# Reshaping an antibody against the HigB toxin

Our target is the bacterial toxin HigB: MCPGLSCRLIIDTCKYTQYTKTVIKTFRHKGLEDFFKQGSKAGIQPPHAGRLRLQLAKLDASKNHQDMNLPGWKLHPLAGNLKDHWAVWVNGNWRLIFTFDNGDAILVDYQDYH

We start from this antibody Fv, with VH and VL each numbered sequentially: VH: EVQLQQSGPELVKPGASVKISCKASGYDFTDLAINWMKQSPEKSLEWIGEIGTAKGKTTDNQKFKAKATLTVDKSSSTAYMQLKSLTSEDSAVYYCARHFMKYWGQGTSVTVSS VL: DIVLTQSPASLAVSLGQRATISCRASESVTYDDDSLLQWYQQKPGQPPKVLIYAASILNSGVPARFSGSGSGTDFSLNIHPVEEDDIAMYFCQQDYNDPLTFGGGTKLEIK

Computed backbone of the complex, before any changes:
């Protein structure tokens, strides 16, 4: 029988896996946060709700930016003051923006890039 | 692990009301909304509505607006659905599910019998 | 409301063969390149379990023998090869518009 700490050390050799739960931790955009947490469309573009729900669900399950590399999402890095941030296309000029800290999505934002 | 535990089976008379509970554990209850579904033998799944867990705001399917009332109690990490003026048409299994539909409760059977 | 029509209502397939389940939406559930359509499996006495989201993205832990395709109004779930564990009801579901709606279901049996 494996004690708790010994099982973690043995897990590396016994195929046991202990994963840190990944979630979206923080938002920069209040309307997007309210949509994600509460389902409110008041602070987002209503036609984007379905796609944002999908993108946020994927992001909530993601460990790094590559997990957001789906067809049509056009995952790309940002530069300047958003170095180390990534974006996917929502519709038109709108982007879902995020970065990762220790496997958690943070500073999630939703902006019109016209 | 994320878990949604629903209250037990209900056998009730026509015209009565019933309140079904859905207790969440394994995550911060206020992080994600709760959905409710009805599944009857003759009809597939029907979405009743969604309730935001921080402020109790709902998005209701108009079909169920007069029948079902959704509430939350943050202090107990519990969502509730009250069904009123019960008829045999309300006999079904009712499910709660976390926002994004990945985690479901075990279901609550409601039988309306004269 | 968006009506989802599944066919067939029931399907009997030999072990190792292909099962194909169809879901037709009364209006498009596709936003640009993303189809906002899920597939669920439900075994007796259990809640539904999501297999596929966005028409074609396999949920974590779902076997690769499940696949989804389609866009706009016409969608398919494929199971190949069919195994005994696949005996269940299958539902499509859209979250393109409120209210969320489900298909009528397809019962899969082994013949």

Every structure here is computed, and every change in binding reflects how a structure prediction model rates the variant's interface, with nothing measured.

## Round 1: VH F100H + VL Y31E

This pair is expected to hurt binding badly. In the parent sequence, VH F100 rests against HigB F36, R53 and A57, while VL Y31 lies along HigB R51 and hydrogen-bonds to N91. Both become smaller and more polar, and the model can no longer place the antibody reliably. Lost aromatic surface is a plausible cause, but we cannot divide the blame.

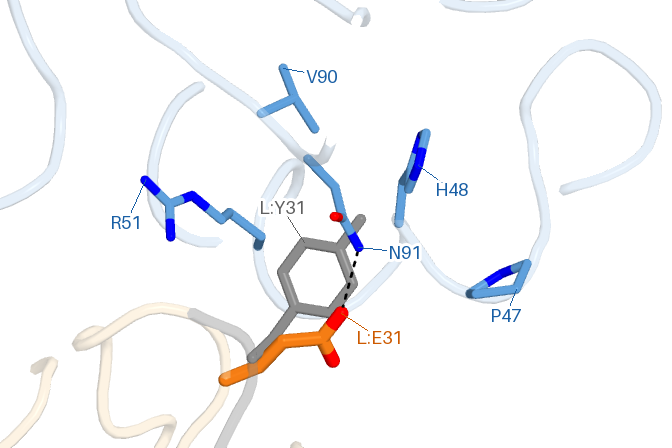
VL Y31E near HigB R51 and N91, with the old side chain in gray, the new one in orange and target residues in blue. The close-ups each come from a single predicted structure, whose polar contacts are dashed; the discussion ignores those that don't recur across predictions.

## Round 2: VH L32F + VH A54I + VH F100W

Together, these are expected to hurt. VH F32 keeps the leucine's contact with HigB F36. VH I54 still touches HigB Q38 but loses a backbone hydrogen bond to it. VH W100 hydrogen-bonds to the backbone of HigB F36 and trades contact with A57 for L56. Perhaps the larger side chains fit less neatly, though none is tested alone.

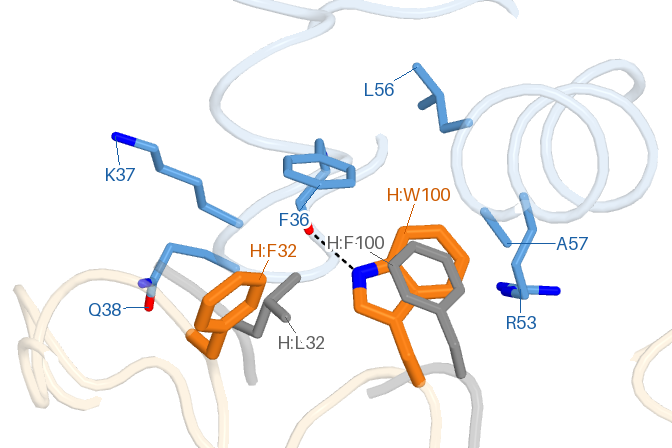
VH F100W and L32F near HigB F36, R53, L56 and A57.

## Round 3: VH A33Y + VH G52N + VL D34L

We expect this combination to hurt severely, and it yields no dependable binding pose. VH A33 makes a backbone-to-backbone hydrogen bond with HigB K37, and VH G52 just grazes Q38, so larger residues may crowd that region. Meanwhile, leucine cannot reproduce the salt bridge from VL D34 to HigB R51, or its hydrogen bond to W73.

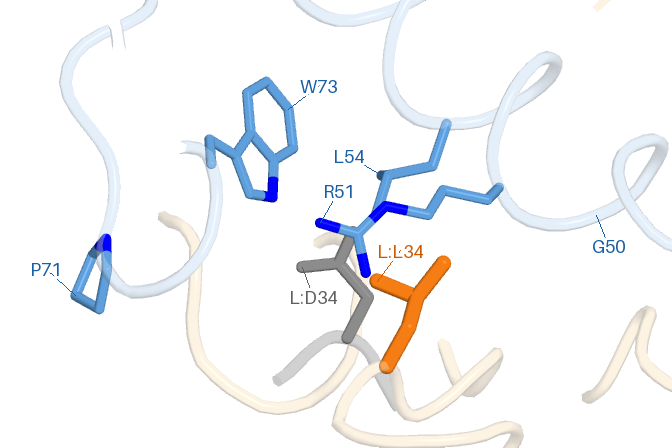
VL D34L near HigB R51, L54 and W73.

## Round 4: VL L36T

On its own, this substitution is expected to hurt a great deal. VL L36, in CDR-L1, sits against HigB G50 and L54. Glycine has no side chain, so a partner needs some reach to cover that stretch of helix. Threonine is shorter and partly polar, which may explain why the model loses confidence in the complex.

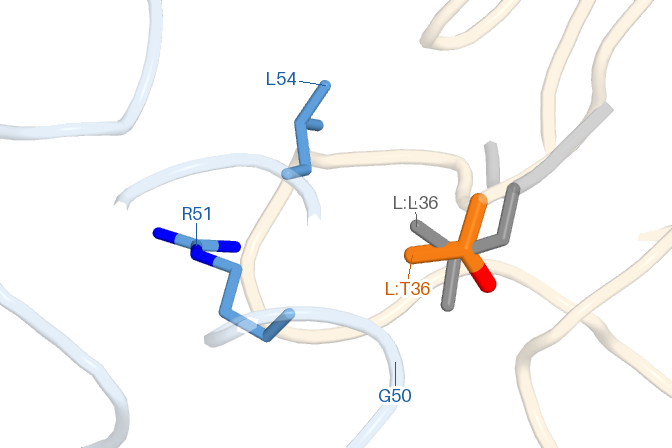
VL L36T near HigB G50, R51 and L54.

## Round 5: VH E50D + VL Y31F + VL D34L

Again, the changes are expected to hurt heavily, with no convincing pose to inspect. VH E50 only brushes HigB Q38 and G39. VL Y31F removes the hydroxyl available for bonding to HigB N91, and VL D34L removes the charge paired with R51. Two variants containing VL D34L have now fared badly, although it had company both times.

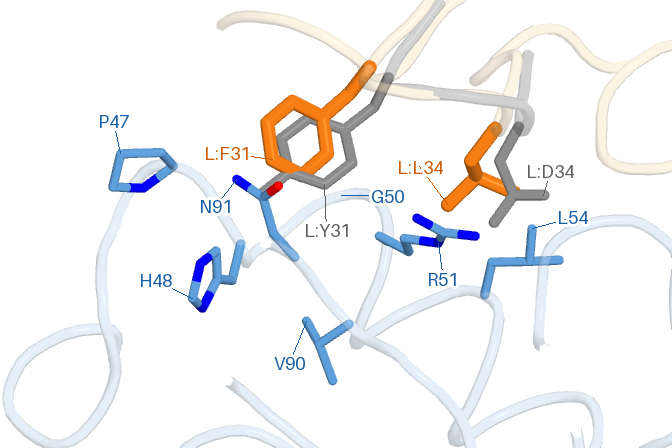
VL Y31F and D34L near HigB R51, L54 and N91, with the variant laid onto the parent's pose.

## Round 6: VL L36F + VL D95W

These two are expected to hurt substantially, and the antibody's placement becomes uncertain. VL D95, in CDR-L3, holds HigB R53 through a salt bridge and a backbone hydrogen bond, and tryptophan cannot supply that negative charge. Phenylalanine at VL 36 also brings a rigid ring to where leucine met HigB G50 and L54. Either could be responsible.

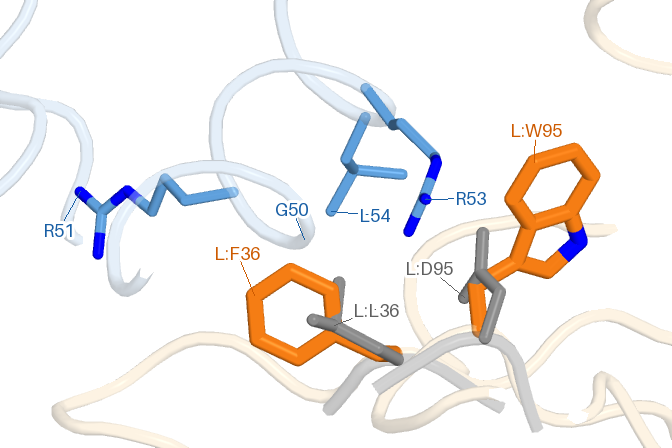
VL L36F and D95W near HigB G50, R53 and L54.

## Round 7: VL D34W

This single substitution is expected to hurt sharply. The aspartate pairs with HigB R51, touches L54 and hydrogen-bonds to W73, whereas with tryptophan the model finds no trustworthy arrangement. Taken with the leucine variants, this suggests that the site needs a small, negatively charged hydrogen-bond acceptor, and that hydrophobic surface does not compensate.

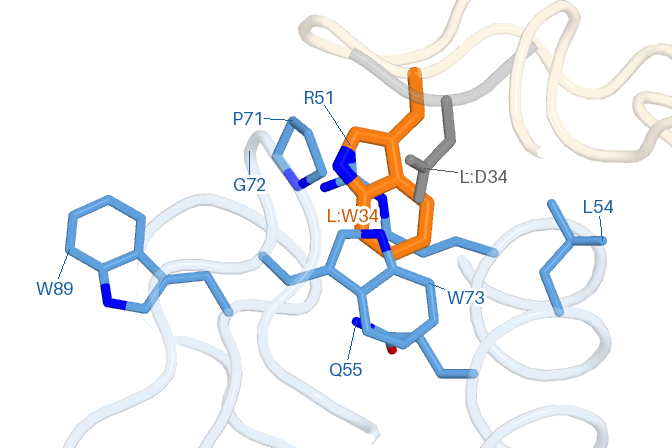
VL D34W near HigB R51, L54 and W73.

## Round 8: VL D33Y + VL I57L

This pair is expected to help. VL D33 touched only G72 in a HigB loop, and tyrosine extends that contact to P71, a proline being a good partner for an aromatic ring. VL L57 meets HigB L70 just as isoleucine did. The broader loop contact may contribute, but the pose also shifts, so we cannot credit either substitution alone. Both enter the parent sequence.

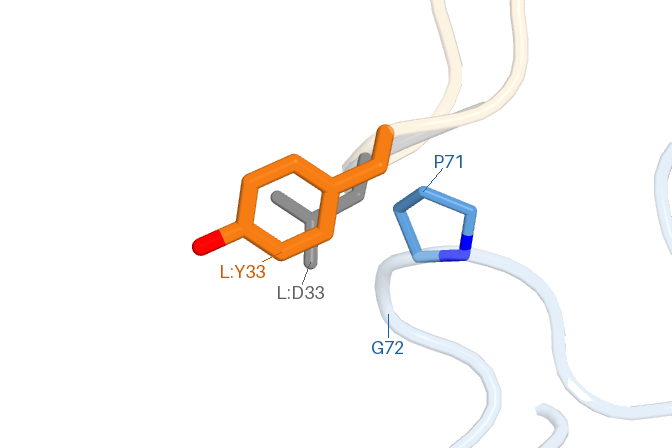
VL D33Y beside HigB P71 and G72.

## Round 9: VH H99R

Here one substitution is expected to help greatly. In the current parent, this CDR-H3 histidine hydrogen-bonds to the backbone of HigB F36. Arginine bonds to the backbones of both F35 and F36. Carbonyls near a helix end are good partners for its long, donor-rich side chain, and that benefit apparently outweighs the nearby positive charge of HigB R53. We carry VH R99 forward.

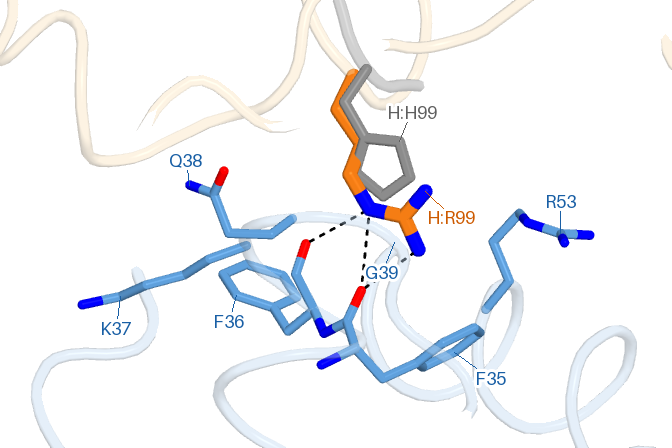
VH H99R near HigB F35, F36 and R53.

## Round 10: VL L36W

Tryptophan here is expected to hurt considerably, leaving the model unsure how the proteins meet. We have now replaced the leucine facing HigB G50 and L54 with a smaller residue and with larger ones, always with a poor prediction. The simplest inference is that this spot demands leucine's particular size and shape. The parent sequence stands.

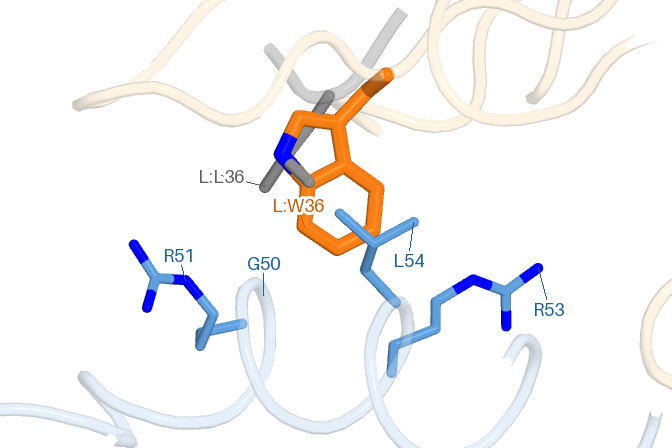
VL L36W near HigB G50 and L54.

## Round 11: VH A54Q + VH R99V + VL Y31H

We expect these to hurt a lot. VH Q54 preserves the backbone hydrogen bond to HigB Q38 and adds contact with it. But VH V99 cannot make arginine's bonds to the F35 and F36 backbone, and VL H31 hardly reaches HigB R51 and N91. The pose moves too. Given round 9, losing the arginine is a likely contributor.

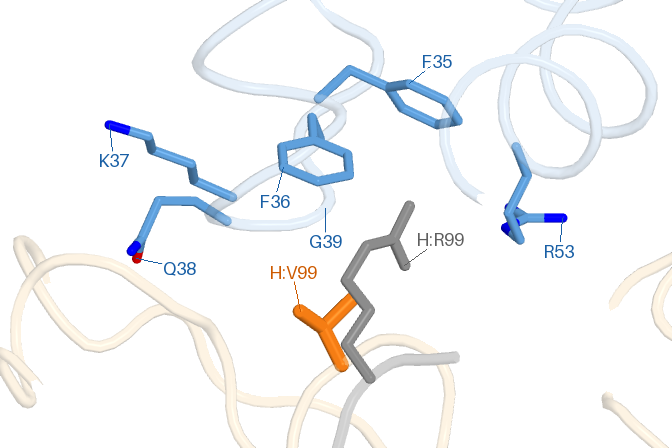
VH R99V near HigB F35, F36 and K37.

## Round 12: VL Y31E + VL D32G

This pair is expected to make little difference. VL E31 gives up the tyrosine's contacts, including the bond to HigB N91, and makes a backbone hydrogen bond with R51. VL G32 loses the aspartate's salt bridge to R51. Perhaps the new acid offsets the one removed. The result also points toward VH F100H as the trouble in round 1, although the parent differed then. We keep neither substitution.

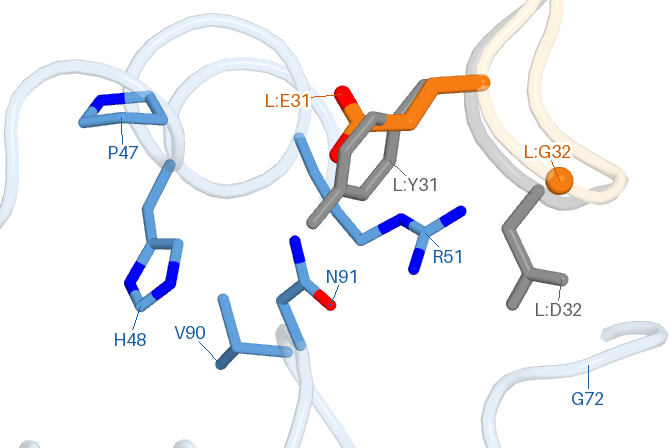
VL Y31E and D32G near HigB R51 and N91.

## Round 13: VL Y53Q + VL A54F

These neighbors are expected to hurt markedly. Both original residues touch HigB L54. Glutamine at framework position VL 53 makes no lasting contact, while VL F54 keeps the leucine contact and also reaches HigB W73. Extra contact evidently does not ensure a better prediction: the lost tyrosine, crowding by phenylalanine, or both may be the cost.

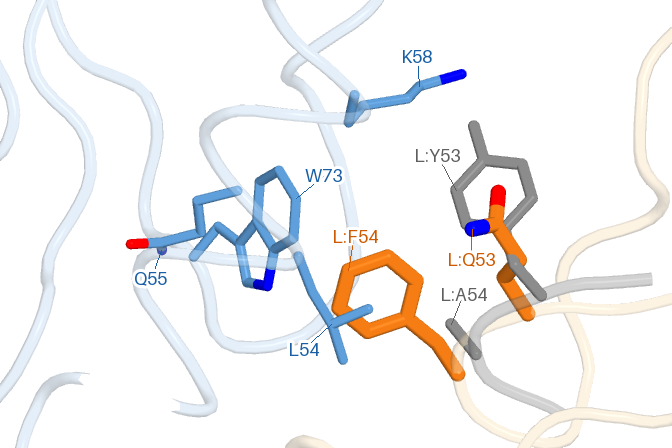
VL Y53Q and A54F near HigB L54 and W73.

## Round 14: VH Y103W + VL D98E

We expect these neither to help nor to hurt appreciably. VH 103 has no persistent contact with HigB as either aromatic residue. At VL 98, glutamate keeps the aspartate's salt bridge to HigB K41, probably because a flexible lysine can accommodate either length of acid. The parent sequence is unchanged.

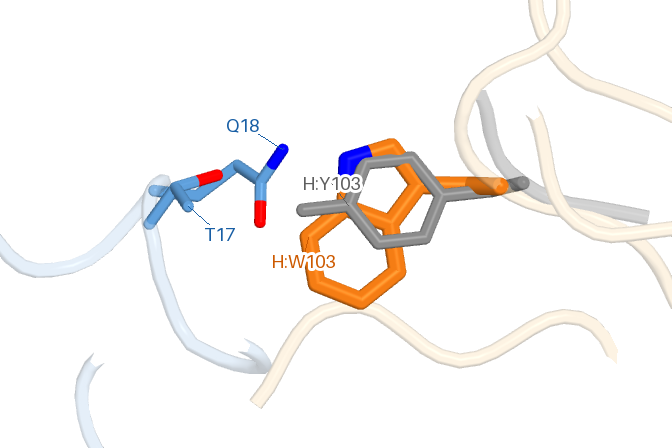
VH Y103W with HigB T17 and Q18.

## Round 15: VH R99F + VL Y33D

This combination is expected to hurt strongly. VH F99 leans against HigB F36, but its ring cannot donate the backbone hydrogen bonds that arginine made. Returning VL 33 to aspartate keeps the contact with HigB G72 and loses P71. Features of both earlier gains disappear together, so we cannot apportion the loss.

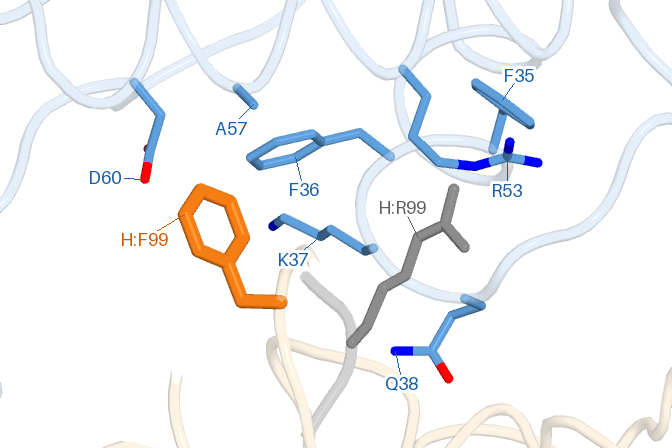
VH R99F near HigB F35, F36 and R53.

## Round 16: VH L32W + VL Y33K + VL L100P

Together, these are expected to help. VH L32 now touches HigB K37, and tryptophan spans both F36 and K37. VL K33 retains contact with HigB P71 and G72, so reaching them does not require a ring. VL 100 makes no steady contact before or after. Elsewhere, VH R99 gains contact with HigB G39, while VL D34 stops resting against W73 but keeps its hydrogen bond. The tryptophan's wider coverage is a plausible, unisolated explanation, and all three join the parent sequence.

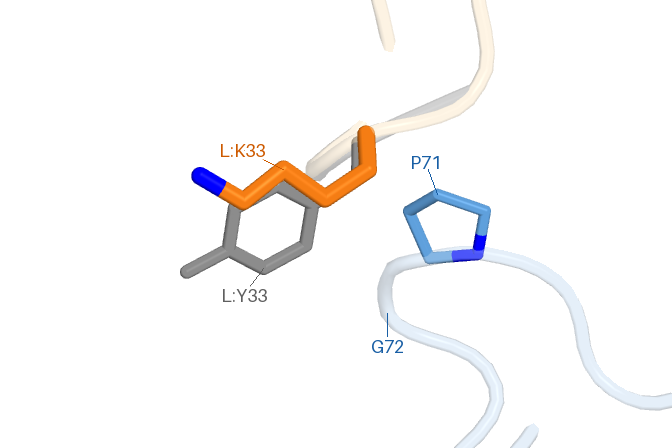
VL Y33K beside HigB P71 and G72.

## Round 17: VH A33E + VL Y31K + VL Y53E

This set is expected to hurt. VH E33 keeps alanine's contacts with HigB K37 and Q38. VL K31 leaves HigB R51 and N91 for the backbone of P47, and VL E53 loses touch with L54. Elsewhere, VL D32 exchanges its R51 salt bridge for a backbone hydrogen bond, and VH A54 loses its bond to Q38. New contacts from VH R99 to HigB F36 and VL L57 to L70 apparently do not make up for this.

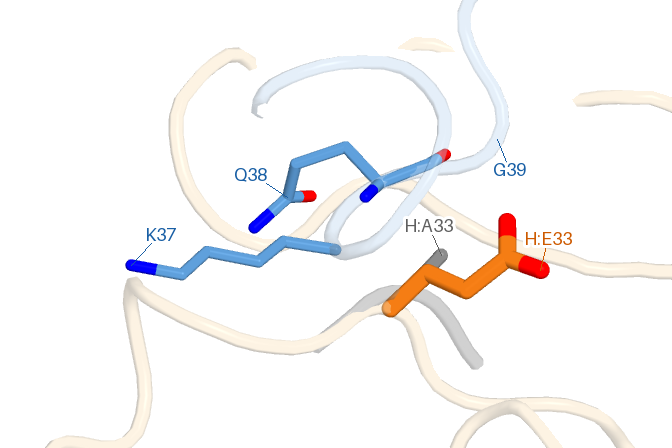
VH A33E near HigB K37, Q38 and G39.

## What HigB wants from a binder

The best design comes from round 16 and carries VH L32W + VH H99R + VL D33K + VL I57L + VL L100P. Its interface is modelled confidently, and its predicted binding is far better than the starting antibody's.

Here is its sequence: VH: EVQLQQSGPELVKPGASVKISCKASGYDFTDWAINWMKQSPEKSLEWIGEIGTAKGKTTDNQKFKAKATLTVDKSSSTAYMQLKSLTSEDSAVYYCARRFMKYWGQGTSVTVSS VL: DIVLTQSPASLAVSLGQRATISCRASESVTYDKDSLLQWYQQKPGQPPKVLIYAASLLNSGVPARFSGSGSGTDFSLNIHPVEEDDIAMYFCQQDYNDPPTFGGGTKLEIK

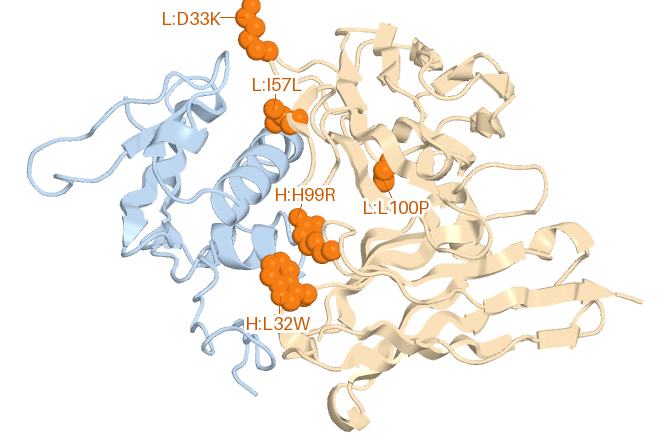
The final complex, with HigB in pale blue, the antibody in pale orange and side chains that differ from the start as orange spheres.

Around HigB F35 to G39, the predictions favor hydrogen bonding. Arginine at VH 99, the only gain isolated to one substitution, engages the target backbone, while VH T30, D31, A33, T53 and A54 bond with K37 or Q38. Aromatic cover accompanies this, with VH W32 over HigB F36 and K37, and VH F100 against F36, R53 and A57.

For the target's positive charges, the predictions favor acids: VL D34 at R51, VL D95 at R53, and either aspartate or glutamate at VL 98 for K41. VL Y31 and D32 appear more negotiable. Around HigB L54, they favor a close hydrophobic fit from VL L36, supported by VL Y53 and A54. A longer side chain at VL 33, tyrosine or lysine, reaches HigB P71 and G72.

What the predictions discourage most clearly is resizing VL L36 or replacing VL D34 with a hydrophobic residue. With less certainty, because other substitutions came along, they also discourage nonpolar residues at VH 99 and giving up VH F100, VL Y53 or VL D95.